The target was a bacterial DUF4296 domain-containing protein.

Target sequence: MWQRSALIALCAVLLAACSGSDDRFVETYTDILVVRMSQRDSTDGNRQVQDVLAKHGYSEEAFRREFIERARDPERLRTLLDTARARALRHVELKAKLQQSNRQR

Starting nanobody binder, numbered sequentially like the target: QVQLVESGGGLVQPRGSLRLSCAASGFTSSIIRISWYRQAPGKEREMVSTINLVSGRINYSDSVKGRFTISRDNAKNTVYLHMNSLKPEDTAVYYCNAEGPLGNPWGQGTQVTVSS

Folding the sequences together gives this model.
């Protein structure tokens, strides 16, 4: 019983890890895009992007290398980047609406 | 990191022409798209033109179609915006973006002023 539950959990973790690598990439890129949309100053923007990478467990070199590897399948990469962009735009729009609502109080 | 420098802005008469340059440095081999944006005082930034560096596909906003042309010099890591038939409403700060591993970093912008 316990060993079968551990094997099922391990298989689920492995499947999540395969799916999770795309999810982690998309979440990381989404957060990068939110920074770029929110920050005019490229110096502050660049620093905040480094914080995003660290938050998701990436060095800059590791993330750049993953991006380049994913670019070997450009149609798939475009799908992931478009997903990240749509999420980042929604995040920024929701934040702006909340700020507008708070000011009207 | 990718760094972008815009240049070529200035003061020009209506119906005049300018060529803007967006010079990229850093991890330029991983750039997949370059875009021009503009922002007039008191207005939101708007997309002007984009070039997909993988497919070669080019897009223009409706406001600039037929007047502006985007092009690339791969050897110089530079994208150009050729602006013709300029109008006073084209007055703005023009920025380029480069889509790549670290998102779309901003350049510092170059001012274009079309006098009346």
């Amino acid at each position: 019983m316990w060993q079968r539950s551990a094997l099922i959990a391990l298989c689920a973790v492995l499947l999540a890890a395969c799916s999770g690598s795309d999810d982690r990439f998309v979440e990381t890129y989404t957060d990068i895009l939110v920074v770029r949309m929110s920050q005019r100053d490229s110096t502050d923007g660049n620093r905040q992007v480094q914080d995003v990478l660290a938050k998701h467990g990436y060095s800059e070199e590791a993330f750049r290398r993953e991006f380049i590897e994913r670019a070997r399948d450009p149609e798939r990469l475009r799908t992931l980047l478009d997903t990240a962009r749509a999420r980042a735009l929604r995040h920024v729009e929701l934040k702006a609406k909340l700020q507008q609502s708070n000011r009207q109080r | 990191q990718v760094q972008l420098v815009e240049s070529g802005g200035g003061l020009v008469q209506p119906r005049g022409s300018l060529r803007l340059s967006c010079a990229a440095s850093g991890f330029t081999s991983s750039i997949i798209r370059i875009s021009w944006y503009r922002q007039a005082p008191g207005k939101e930034r708007e997309m002007v033109s984009t070039i997909n560096l993988v497919s070669g596909r080019i897009n223009y906003s409706d406001s600039v179609k037929g007047r502006f042309t985007i092009s690339r010099d791969n050897a110089k890591n530079t994208v150009y915006l050729h602006m013709n038939s300029l109008k006073p409403e084209d007055t703005a700060v023009y920025y380029c973006n480069a889509e790549g591993p670290l998102g779309n970093p901003w350049g510092q912008g170059t001012q274009v002023t079309v006098s009346s």

All structures and effects on binding described here were computed, and none was measured.

## Variant 1: E99I and N104G

The variant with E99I and N104G in CDR3 was predicted to bind far less tightly than the starting design. Binder Glu99 had formed salt bridges with target Arg78 and Arg85, while Asn104 had only grazed target Leu33 and Arg36. No reliable pose emerged. Losing an acid beside the arginines was a plausible cause, though neither substitution was tested alone.

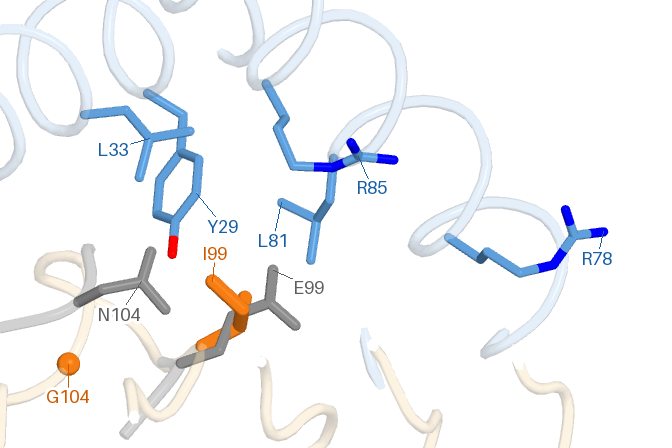
E99I and N104G near target Leu33, Arg78 and Arg85, with old side chains gray, new ones orange and target residues blue. Each close-up shows one of several predicted models, with close polar atoms joined by dashes; the text goes by what most predictions agree on, which may be fewer bonds.

## Variant 2: G100S

According to the prediction, G100S made the binder much worse at holding the target. The backbone of Gly100 in CDR3 had hydrogen-bonded to target Tyr29, and the variant could not be placed with confidence. Serine allows fewer backbone conformations than glycine, which may have unsettled this version of the loop.

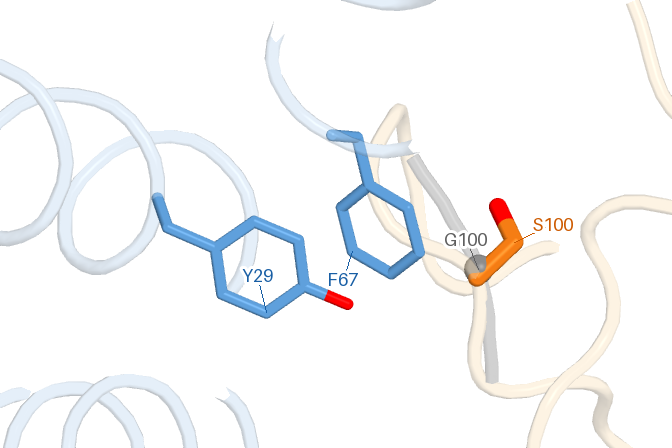
G100S laid onto the earlier pose, with target Tyr29 and Phe67.

## Variant 3: S30G

With the starting design as the baseline, S30G raised predicted affinity. Ser30 in CDR1 had rested against target Ile68, whereas glycine only brushed Ile68 and Phe67. Backbone hydrogen bonds appeared from binder Phe27 and Ser29 to target Arg64, and from binder Gln1 to target Glu60. A smaller, more flexible residue may have let CDR1 settle against the helix. This variant became the current lead.

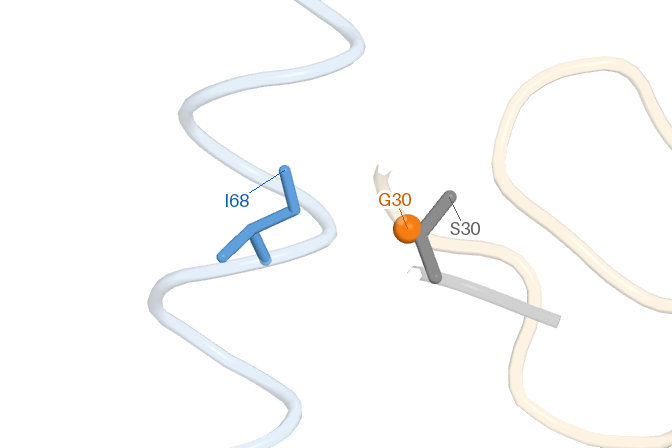
S30G beside target Ile68.

## Variant 4: G100S

G100S was tried again, now alongside Gly30, and predicted affinity fell sharply relative to the current lead. Where Gly100 had bonded to target Tyr29, serine again gave no dependable pose, so the CDR1 change had not offset its cost.

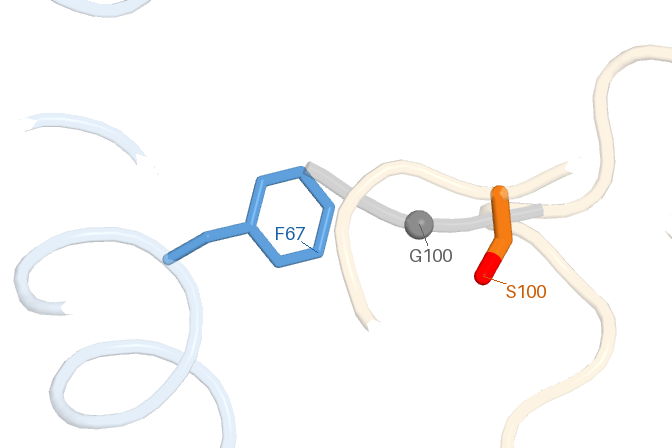
G100S beside target Phe67.

## Variant 5: P101G and G103L

The complex with P101G and G103L was modelled as far weaker than that of the current lead. In CDR3, Pro101 had lain against target Arg64 and Phe67, and Gly103 had lightly touched target Tyr29, Ile32 and Leu33. No convincing pose was found. Removing the rigid proline ring or crowding position 103 could each have been responsible.

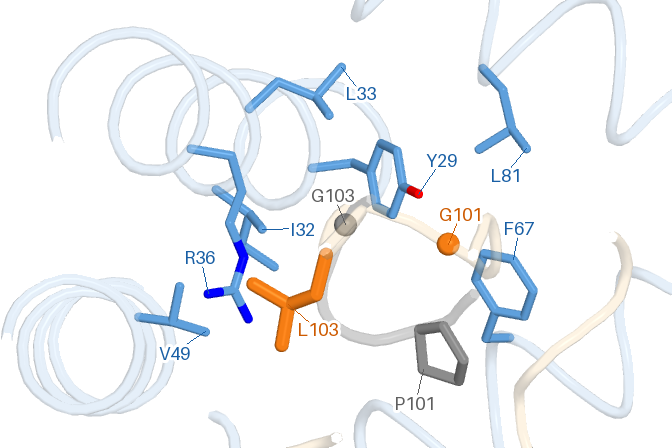
P101G and G103L laid onto the earlier pose, with target Tyr29, Ile32, Leu33 and Phe67.

## Variant 6: G30F and G103L

In the prediction, G30F with G103L left the binder much less able to hold the target. Binder Gly30 had skimmed target Phe67 and Ile68, and Gly103 the patch around target Tyr29. The variant's placement was uncertain. Nonpolar neighbors might suit phenylalanine and leucine, but at least one site may have lacked room.

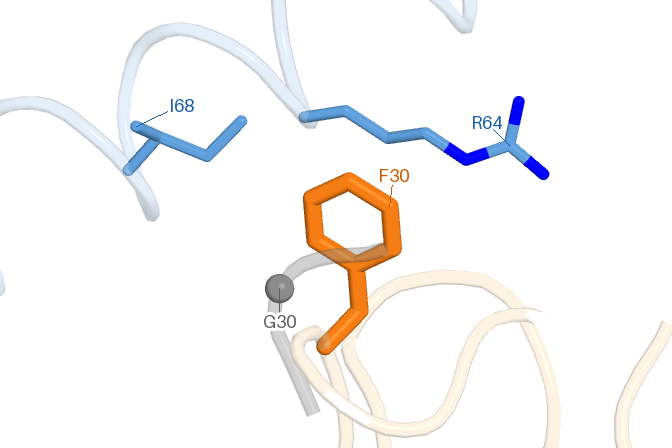
G30F near target Arg64 and Ile68.

## Variant 7: G100E and L102E

Against the current lead, G100E with L102E greatly lowered predicted affinity. Besides the Gly100 bond to target Tyr29, the lead had Leu102 in CDR3 nestled against target Val49 and Glu60, its backbone bonded to target Arg36. No trustworthy pose remained. The new acids may have been costly to bury, and Glu102 could have been repelled by Glu60.

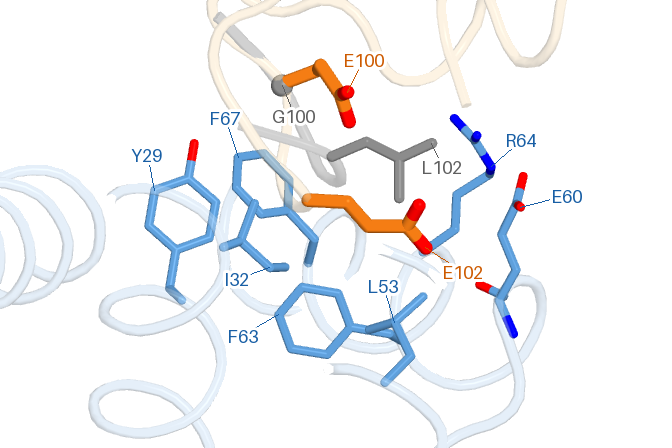
G100E and L102E laid onto the earlier pose, with target Tyr29, Glu60 and Phe67.

## Variant 8: I32V

The binder received I32V in CDR1, and predicted affinity roughly matched the current lead. Valine kept isoleucine's contact with target Phe67. The backbone bonds that had arrived with Gly30 disappeared, while binder Val54 met target Pro74 and binder Leu102 met target Arg64, perhaps in compensation. The substitution was not kept.

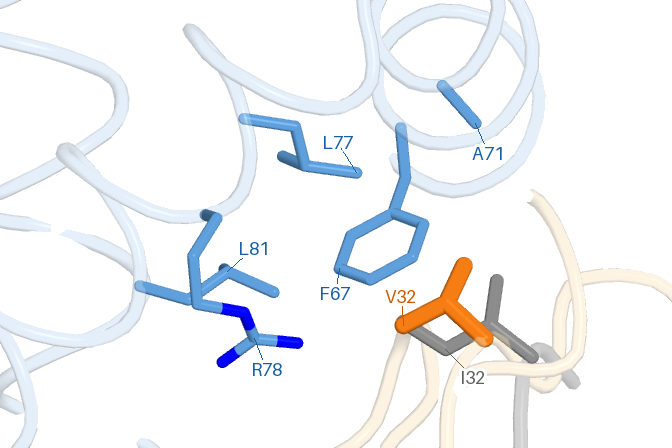
I32V with target Phe67, Ala71 and Leu77.

## Variant 9: S29F and P101I

The variant with S29F and P101I was predicted to bind far less tightly than the current lead. Binder Ser29 in CDR1 had made a backbone hydrogen bond to target Arg64, and Pro101 had pressed against Arg64 and Phe67. The pose became unreliable. Both substitutions added bulk near the same helix, and their effects could not be separated.

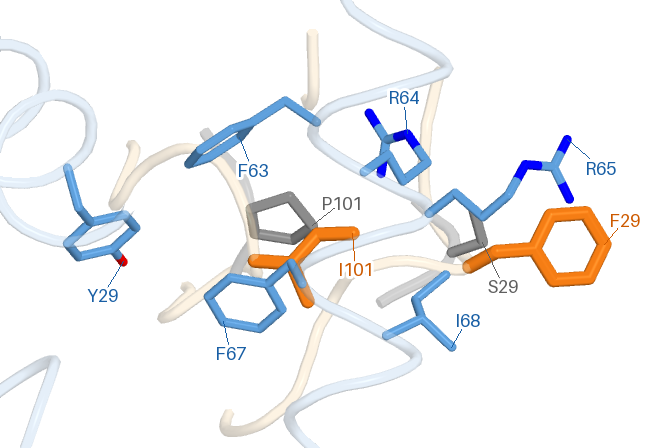
S29F and P101I laid onto the earlier pose, with target Arg64, Phe67 and Ile68.

## Variant 10: S29W

According to the prediction, S29W made the binder much worse at holding the target, and no credible pose was obtained. Tryptophan could in principle have kept serine's backbone bond to target Arg64, so its large ring was the likelier problem. This echoed the result with phenylalanine at this position.

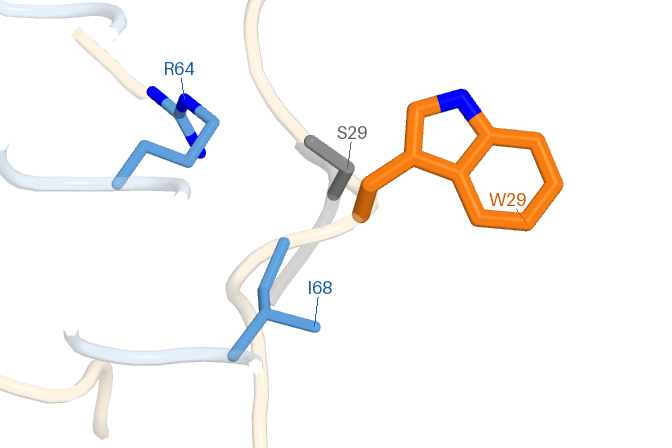
S29W laid onto the earlier pose, with target Arg64 and Ile68.

## Variant 11: L102G and P105F

With the current lead as the baseline, L102G and P105F lowered predicted affinity. Gly102 kept the backbone bond to target Arg36 but lost leucine's packing against target Val49 and Glu60. Phe105 in CDR3 leaned on Arg36, as proline had. The pose shifted: binder Val2 reached target Ser42 and binder Ser29 bonded to Glu60, while binder Gln1 and Phe27 lost contacts. The missing leucine side chain was a likely contributor, though it was not isolated.

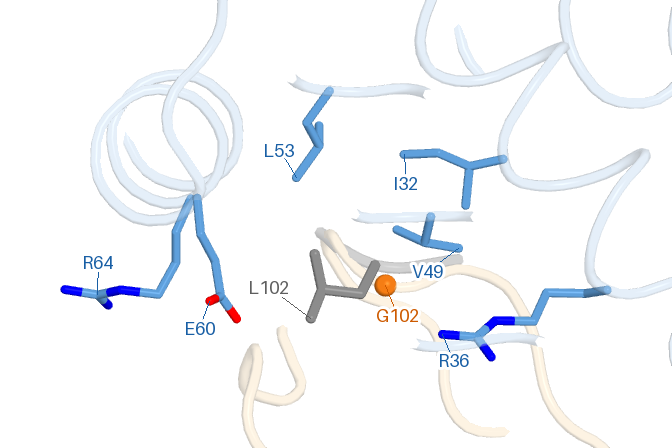
L102G with target Arg36, Val49 and Glu60.

## Variant 12: G30S and S55N

G30S and S55N were introduced together, and predicted affinity dropped steeply relative to the current lead. The restored Ser30 only grazed target Arg64 and Phe67, and position 55 in CDR2 had no lasting contact before or after. The pose moved, and although binder Leu102 reached Arg64, the backbone bonds gained with Gly30 were lost. This fitted a preference for glycine at 30, but the contacts did not explain so large a fall.

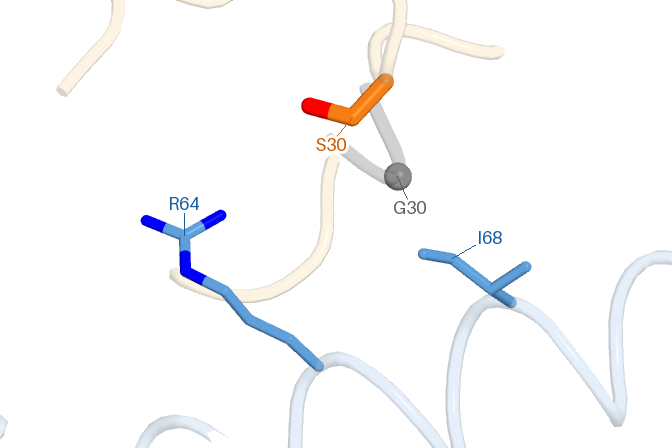
G30S near target Arg64 and Ile68.

## Variant 13: P101K

The P101K complex was modelled as far weaker than that of the current lead, and its pose could not be trusted. Proline had offered a compact nonpolar ring to target Arg64 and Phe67. Lysine probably loosened the loop and brought a positive charge close to Arg64.

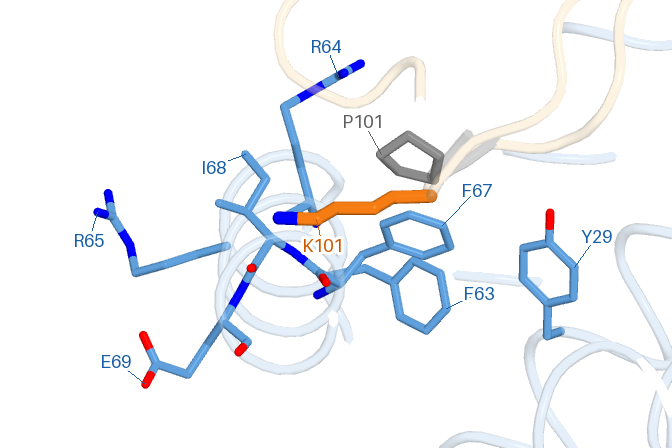
P101K laid onto the earlier pose, with target Arg64 and Phe67.

## Variant 14: E99Q and G100F

In the prediction, E99Q with G100F left the binder about as good at holding the target. The pose, however, was different. Binder Gln99 lay against target Arg36 and hydrogen-bonded to target Gln39, replacing the salt bridge to target Arg78. Binder Phe100 just touched Arg36, and the bond to target Tyr29 was gone. The tie therefore did not show that the original pose tolerated these residues, and neither was kept.

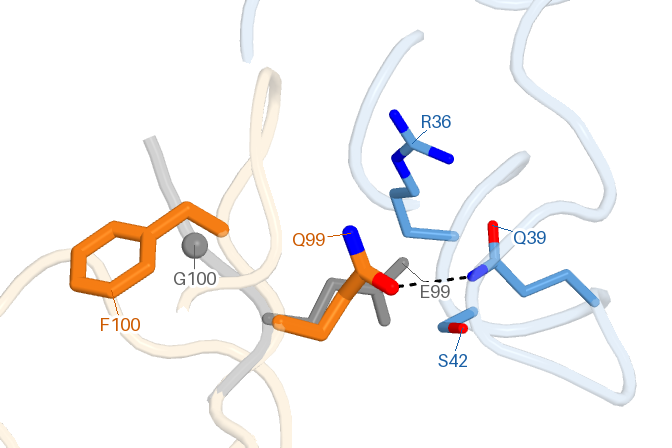
E99Q and G100F with target Arg36, Gln39 and Ser42, the old binder laid onto the new pose.

## Variant 15: G103L

Against the current lead, G103L alone greatly lowered predicted affinity and left the pose unresolved. Glycine's light contact with target Tyr29, Ile32 and Leu33 probably reflected a close approach with little spare space. This substitution could by itself account for variants 5 and 6, leaving P101G and G30F unjudged.

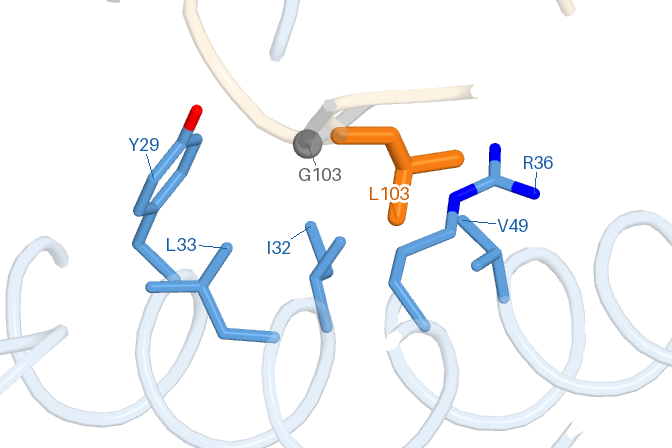
G103L laid onto the earlier pose, with target Tyr29, Ile32 and Leu33.

## Variant 16: G103A and P105L

The binder received G103A and P105L, and predicted affinity fell far below that of the current lead. Gly103 had sat near target Tyr29 and Pro105 against target Arg36, but the variant had no well-defined placement. Even a methyl group may have been too much at 103, or the loop may have needed its proline.

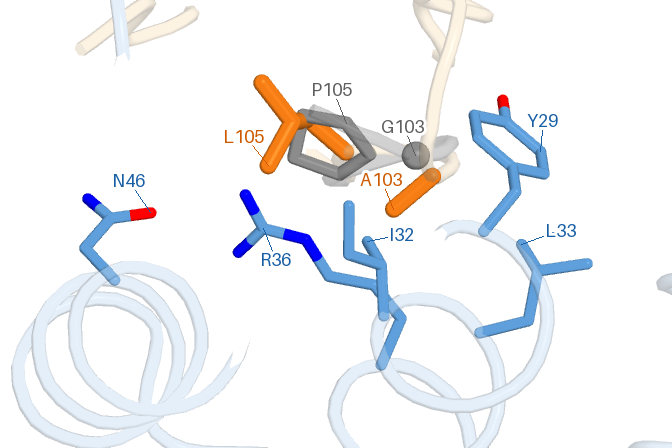
G103A and P105L laid onto the earlier pose, with target Tyr29, Leu33 and Arg36.

## Variant 17: G100S and N104E

The variant with G100S and N104E was predicted to bind more tightly than the current lead. Ser100 kept the backbone bond to target Tyr29. Asn104 had only brushed target Leu33, Arg36 and Arg85, whereas Glu104 lay along Tyr29 and Leu33 and formed a salt bridge with Arg85. Binder Glu99 also paired with Arg85, binder Ile32 reached target Leu77 and Leu102 reached target Arg64, while Gln1 and Phe27 lost contacts.

The only difference from variant 4 was N104E, so glutamate appeared to rescue the loop, probably by anchoring it to Arg85. Whether Ser100 added anything remained unknown. Both substitutions were carried forward in the new lead.

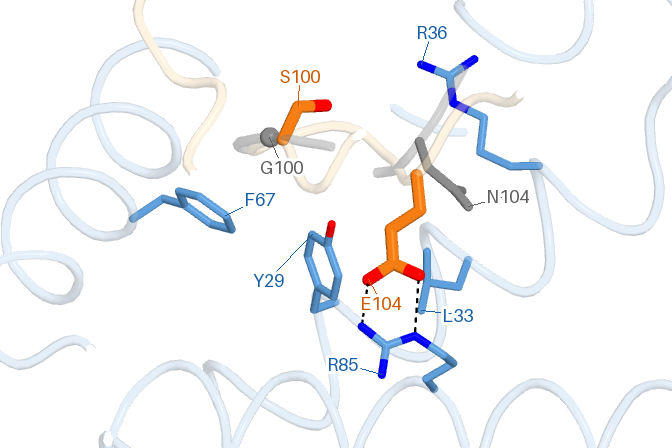
G100S and N104E with target Tyr29, Leu33 and Arg85.

## Variant 18: L102P

According to the prediction, L102P made the binder much worse at holding the target. Leu102 had contacted target Val49, Glu60 and Arg64 and made a backbone bond to target Arg36. No reliable pose survived. Proline, which is shorter, lacks an amide hydrogen and restricts the backbone, may have disrupted both roles.

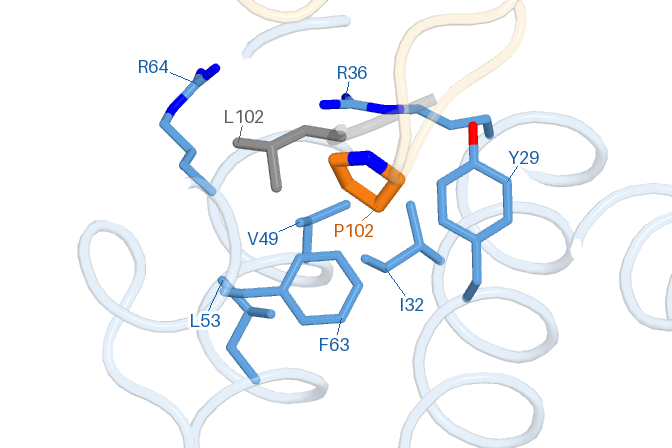
L102P laid onto the earlier pose, with target Arg36, Val49 and Arg64.

## What the predictions favored

The best design was variant 17, carrying S30G, G100S and N104E. It had a confidently modelled interface and was predicted to bind far better than the starting design.

Final sequence: QVQLVESGGGLVQPRGSLRLSCAASGFTSGIIRISWYRQAPGKEREMVSTINLVSGRINYSDSVKGRFTISRDNAKNTVYLHMNSLKPEDTAVYYCNAESPLGEPWGQGTQVTVSS

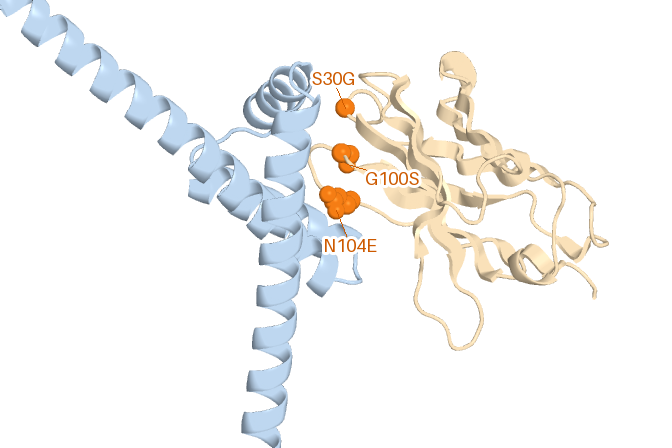
The final complex, with the target pale blue, the binder pale orange and side chains that differ from the start as orange spheres.

CDR3 carried most of the interface. The predictions favored glutamates at binder positions 99 and 104 facing target Arg85, proline at 101 against target Arg64 and Phe67, and leucine at 102 reaching target Val49. Small residues at 100 and 103 let the backbone hydrogen-bond to target Tyr29: glycine at 103, and at 100 either glycine or, only with Glu104, serine.

In CDR1, they favored serine at 29, glycine at 30 and isoleucine or valine at 32 against target Phe67, with binder Phe27 resting on target Arg64. Binder Arg33 remained close to the like charges of target Arg78 and Arg85, and no replacement was tested.

The predictions argued against aromatic bulk at binder position 29, added bulk at 103, lysine at 101, and replacing Leu102 with proline or, less certainly, with glycine or an acid.